User: The target is a type II toxin-antitoxin system RelE/ParE family toxin from Chitinophagaceae, and the binder is a 91-residue minibinder.

Target sequence: MTYIIVYVTTAEKELSKLPENEFIKIQNAINSLSENPFPPGHIKLEGAKEKLYRIRKGNYRIIYSVQKNIITITILKIGHRKDVYRP

Starting design: MKIKIFGRLKDKGGFYLEVFFDKNADLEKFVELLKKVFKEIEEIKPKKNQLNIFARFPNAKSDEELEKLYIIFAQKVREKIEELIEKLESQ

Predicted complex (target, then binder):
């Protein structure tokens, strides 16, 4: 069973701003979550009110949630590791 | 036959779905079904083993409501496509 992947507004904007070569790499990493939401290297982010997970691809971090009951992954944030503050 | 679905929010309450099929399919049957069931769909463009679906939810009152609506929409689209696949494969 393949998870539906949905981007929230913030993540869609972040994805669209990536250089083309990074866009492809990040999109492929995210697309792979549809078959396995918990790949090697994922971590669960503690302290959040909801269950959040993170994967890394190169210098980028992808934060997402998993709703197993509706087989859906929501992409919440895509950020460069060097970005401390985002406008 | 299996599918993968990817959704993205667009400006002004727009929502874009890409549905990828893992085998050749007569996509016109899926287009006809989806147009009949979902009034929110503004456009469906079939491509080789792919449906590109654009829908709009202009009456959402917040970004939070919009996000809930598109998740529900994507799940319902998935359900209808899988129901038709199962029907066609059982015939």

How does the design sit?

Advisor: Every structure and effect here comes from computational prediction, with no experimental confirmation. The binder's first strand pairs with a target strand, its Ile5 and Gly7 making backbone hydrogen bonds to target Ile5 and Tyr7. Along that strand, binder Lys4 and Lys10 form salt bridges with target Glu35 and Glu12.

The binder's second helix lies alongside. Its Glu67, Tyr70 and Ala74 rest against target Val8, Val6 and Ile4 respectively, while its Gln75 and Arg78 hydrogen-bond to the target around Ile70 to Thr72.

User: What does G7W/R8N do?

Advisor: This candidate scores far below the starting design, which remains the baseline. Binder Gly7 pairs with the target strand and Arg8 lies against target Tyr7 and Glu12, but the mutant has no reliable placement. Tryptophan may crowd the paired strands, or asparagine may be too short to replace arginine.

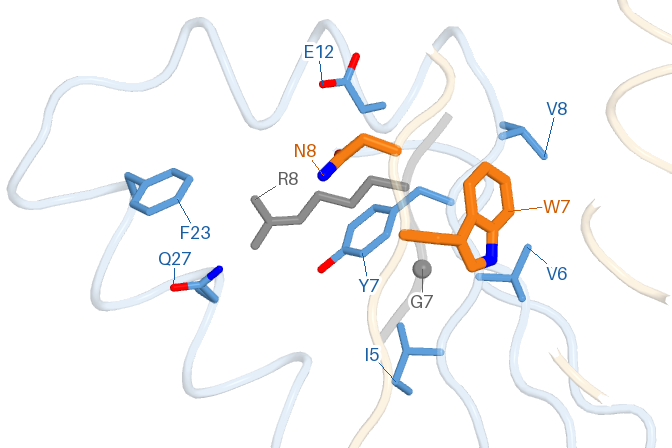
G7W/R8N near target Ile5, Tyr7 and Glu12, with old side chains gray, new ones orange and target residues blue. Each close-up shows one of several predicted models, with close polar atoms joined by dashes; the text goes by what most predictions agree on, which may be fewer bonds.

User: And R8E/E67R/A74G?

Advisor: It is predicted to impair binding severely, with no trustworthy docking to inspect. Plausibly, binder Glu8 repels target Glu12, Arg67 fits poorly by target Val8, or Gly74 loosens the helix and gives up alanine's contact with target Ile4.

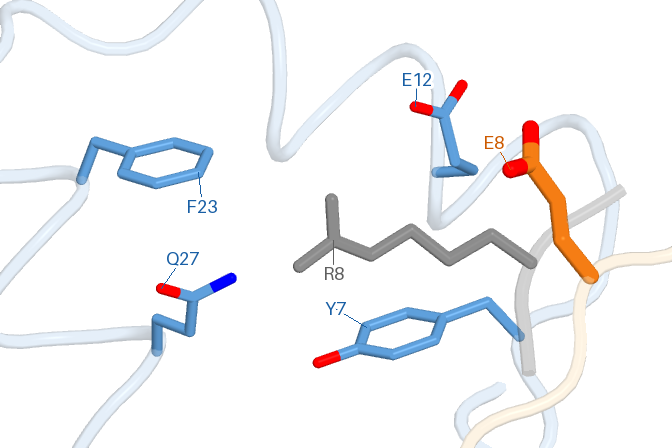
R8E near target Tyr7 and Glu12.

User: How does I5W/E67D/R78L fare?

Advisor: Far below the baseline, again without a dependable complex. Tryptophan is much bulkier than binder Ile5, which touches target Ile4, and aspartate shortens the reach toward target Val8. Leucine cannot supply Arg78's hydrogen bonds to the backbone of target Thr2 and Ile71. Any of these could contribute.

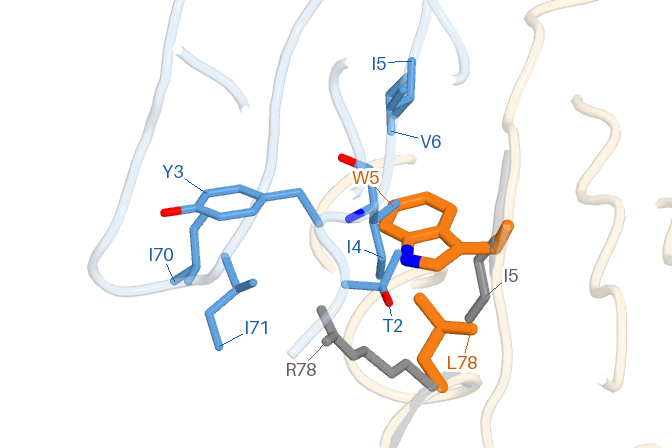
I5W/R78L laid onto the earlier design's pose, near target Thr2, Ile4 and Ile71.

User: What about E67D/I71Y/R78K?

Advisor: The candidate scores about level with the baseline and is not kept. Binder Ile71 only grazes the target, whereas Tyr71 settles against target Val6, Ile70 and Thr72 and hydrogen-bonds to Thr74. However, binder Asp67 lets go of target Val8, and Lys78 still touches target Ile4 but lacks arginine's backbone hydrogen bonds. Gains and losses may cancel.

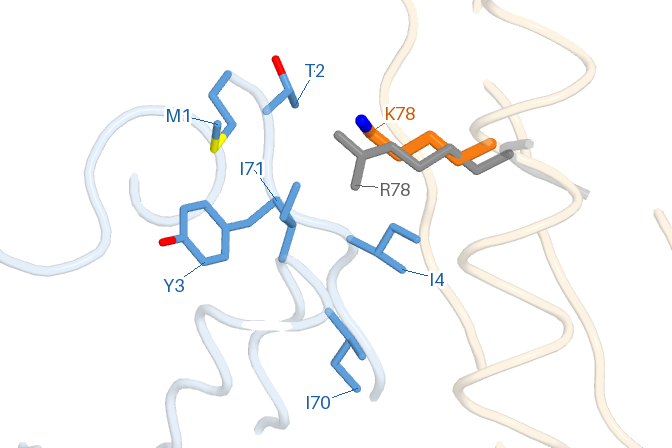
R78K near target Thr2, Ile4 and Ile71.

User: What happens with F15Y?

Advisor: It is predicted to improve binding and becomes the baseline. Binder Phe15, on the second strand, just brushes target Val6, and tyrosine makes no lasting target contact. Nearby, the salt bridge to target Glu12 passes from binder Lys10 to Arg8, and binder Gly7 loses its backbone bond to target Tyr7. These contacts do not explain the gain.

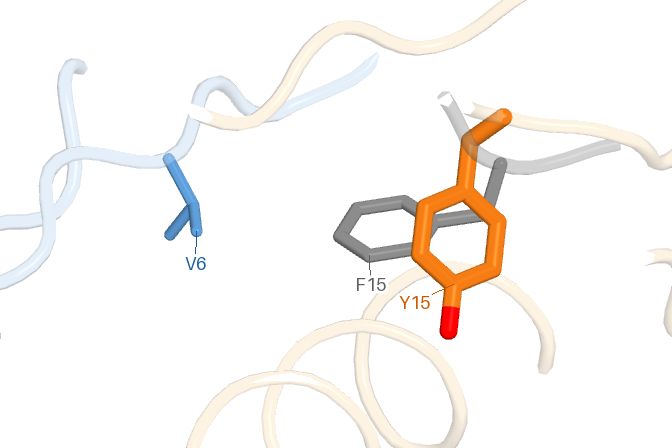
F15Y near target Val6.

User: What does F6N/R8F/Q75N do?

Advisor: It scores above the baseline, and all three mutations carry forward. Binder Phe6 leans on target Ile5 and Asn31, while Asn6 hydrogen-bonds to Asn31, a natural match between amides. Binder Phe8 gives up arginine's salt bridge but still lies against target Tyr7 and Glu12, where a flat ring may fit well. Binder Asn75 keeps the hydrogen bond to target Thr72 and drops glutamine's contacts with target Ile70.

The strands also pair more fully, with binder Gly7 and Leu9 both bonding to the backbone of target Tyr7, although binder Lys4 loses its salt bridge. No single mutation can take the credit.

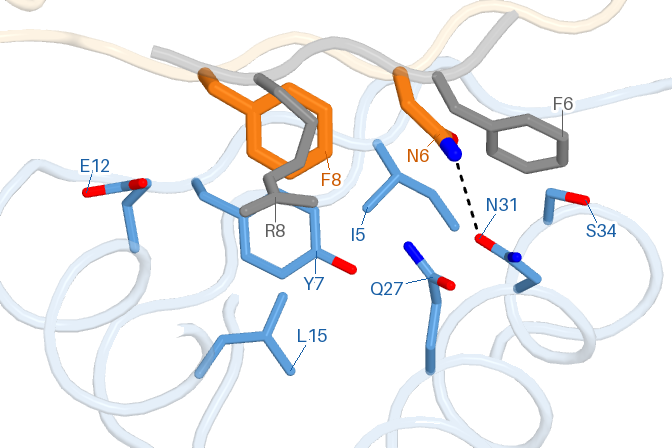
R8F/F6N near target Ile5, Tyr7, Glu12 and Asn31.

User: And I5V/L9V/K10R?

Advisor: The prediction is a large loss of binding. Both binder valines preserve the strand pairing, and Arg10 retains the salt bridge to target Glu12, though not lysine's packing there. Elsewhere, binder Asp11 loses its salt bridge to target Lys13, and binder Tyr70 its hydrogen bond to target Tyr7. Smaller side chains may support the strand less well, but the contacts explain little of so large a drop.

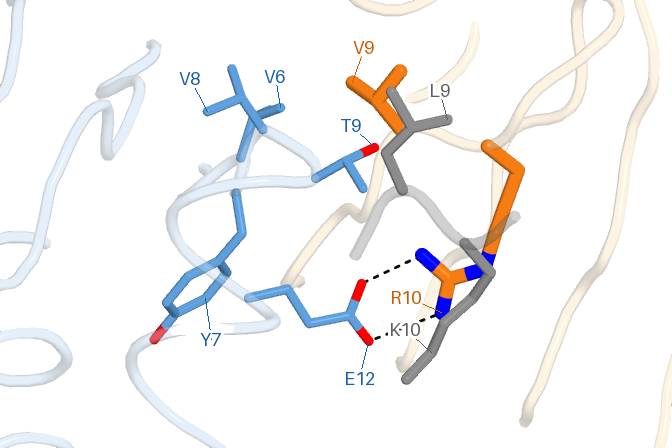
L9V/K10R near target Tyr7, Val8 and Glu12.

User: How does I71Y/N75D/R78K do?

Advisor: It lands far below the baseline, with no convincing bound arrangement. I71Y and R78K appeared in an earlier neutral candidate, so suspicion falls on N75D, which puts a charge where binder Asn75 hydrogen-bonds to target Thr72. The background has changed, though, so losing Arg78's backbone bonds could also cost more now.

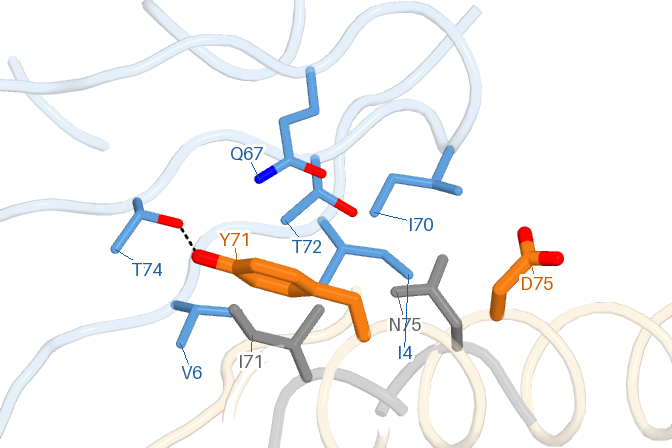
I71Y/N75D near target Ile70, Thr72 and Thr74.

User: What about K4Y?

Advisor: Predicted binding is essentially unchanged, so the baseline stays. Binder Lys4 touches target Thr2, Asn31 and Ser34 and hydrogen-bonds to Asn31. Tyrosine keeps the Thr2 contact and bonds to target Glu35 instead. This looks like an even trade of polar partners, suggesting that a positive charge is optional here.

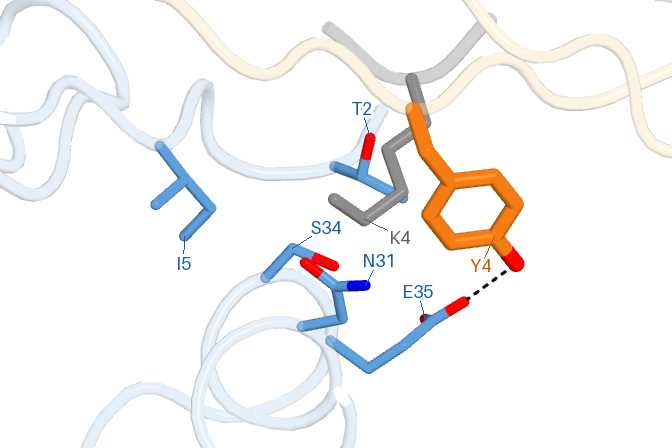
K4Y near target Thr2, Asn31, Ser34 and Glu35.

User: What comes of I5V/F8M?

Advisor: This pair scores far below the baseline, although both positions keep their partners: target Ile4 and Ile5 for binder Val5, and target Tyr7 and Glu12 for binder Met8. I5V has now appeared in two steep drops, so the missing methyl group may matter, but so may the lost ring.

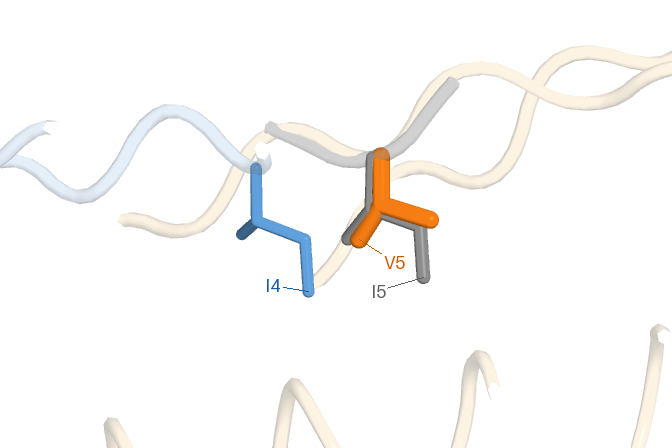
I5V near target Ile4.

User: And K4R/E67L?

Advisor: Binding is predicted to improve, and this becomes the baseline. Binder Arg4 still touches target Thr2 and Asn31, without lysine's hydrogen bond. Binder Leu67 keeps glutamate's contact with target Val8 and adds target Thr74. A nonpolar side chain plausibly suits that valine and the threonine's methyl group better than a charged one, though neither mutation appears alone.

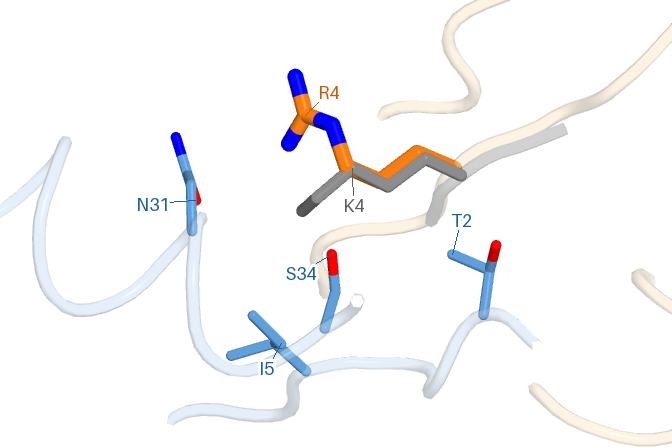
K4R near target Thr2, Asn31 and Ser34.

User: What does V37N do?

Advisor: It scores much the same as the baseline and is not adopted. Binder position 37, in the first helix, has no persistent target contact as valine or asparagine, which probably explains the indifference.

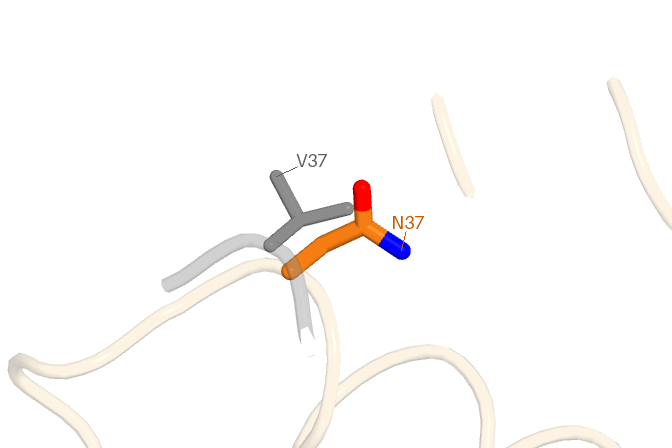
V37N, with no target residue close enough to draw.

User: How about A25P/F54W/L69K?

Advisor: There is no appreciable predicted change, and the baseline holds. These binder positions lie in a loop, the fourth strand and the second helix, and none engages the target steadily before or after.

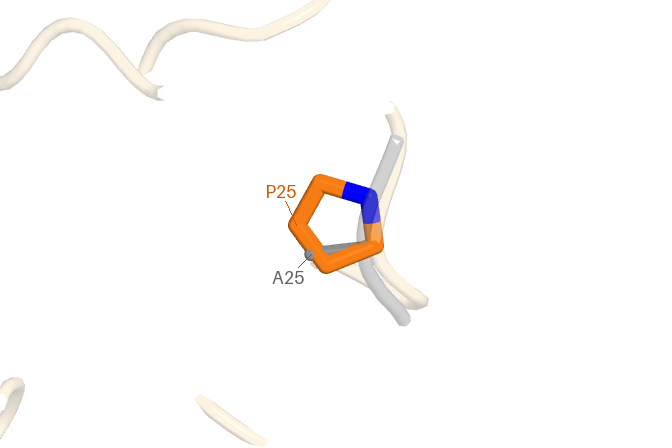
A25P, with no target residue within drawing range.

User: What happens with I5M/F20K?

Advisor: It is predicted to impair binding. Binder Met5 keeps isoleucine's contacts with target Ile4 and Ile5, while binder Arg4 slips off target Thr2. Binder position 20, on the second strand, stays clear of the target either way. Flexible methionine may brace the paired strand less well, or lysine may disturb the binder's own fold.

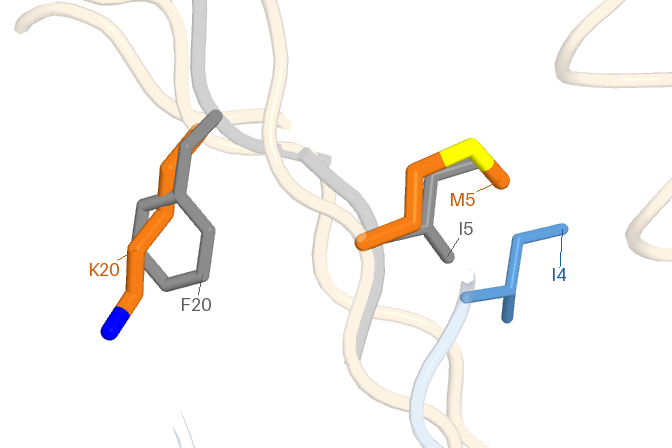
I5M/F20K, with target Ile4.

User: And F8P/Y70H/I71V?

Advisor: This candidate falls far below the baseline and cannot be placed with confidence. Proline removes the binder ring lying on target Tyr7 and tends to distort strands. Histidine offers target Val6 less nonpolar surface than binder Tyr70 does, and valine shortens binder Ile71, which is only lightly in contact. Their separate effects are unknown.

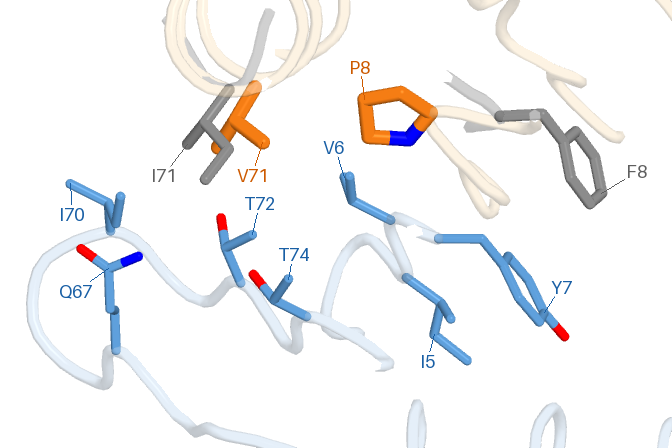
I71V/F8P laid onto the earlier design's pose, near target Tyr7, Ile70 and Thr72.

User: What about I71L/A74P?

Advisor: A severe loss of binding is predicted. Binder Leu71 makes firmer contact with target Ile70, and Pro74 touches target Ile4 as alanine does. Yet binder Leu67 and Tyr70 come away from target Val8 and Val6, and binder Asp11 loses its salt bridge to target Lys13. Proline may kink the helix and displace its contact face.

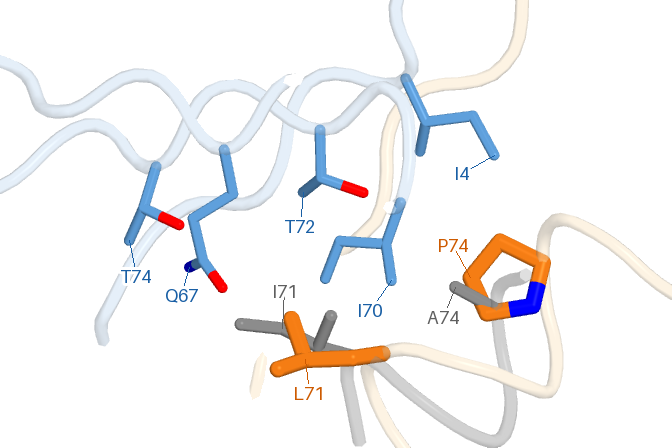
I71L/A74P near target Ile4, Ile70 and Thr72.

User: Which design is best overall, and what does this target want?

Advisor: The best carries K4R/F6N/R8F/F15Y/E67L/Q75N. It scores far above the start, with a confidently predicted interface.

Final design: MKIRINGFLKDKGGYYLEVFFDKNADLEKFVELLKKVFKEIEEIKPKKNQLNIFARFPNAKSDEELLKLYIIFANKVREKIEELIEKLESQ

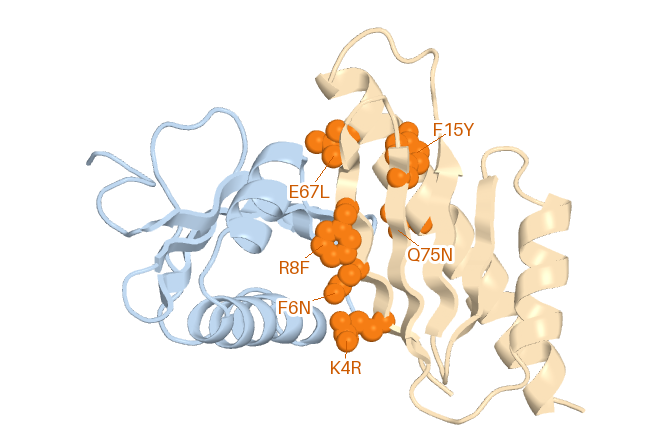
The final complex, with the target pale blue, the binder pale orange and side chains that differ from the start as orange spheres.

The predictions favor a binder strand paired with target Ile5 and Tyr7 through the backbone of binder Ile5, Gly7 and Leu9. Every candidate replacing one of these scores lower, though always with other mutations present. The favored strand also offers an amide at position 6 for target Asn31, a ring at 8 for target Tyr7, and Lys10 and Asp11 to complement target Glu12 and Lys13. Position 4 accepts lysine, tyrosine or arginine, and binder Tyr15 helps without a lasting target contact.

On the helix, the predictions favor a largely nonpolar face, with binder Leu67, Tyr70 and Ala74 covering target Val8, Val6 and Ile4. Beside it, binder Asn75 hydrogen-bonds to target Thr72, and Arg78 to the target backbone. Since the losing mutations come in groups, the cautions are tentative: avoid proline in the contacting strand or helix, bulk at binder position 7, a smaller side chain at 5, and acids at 8 or 75.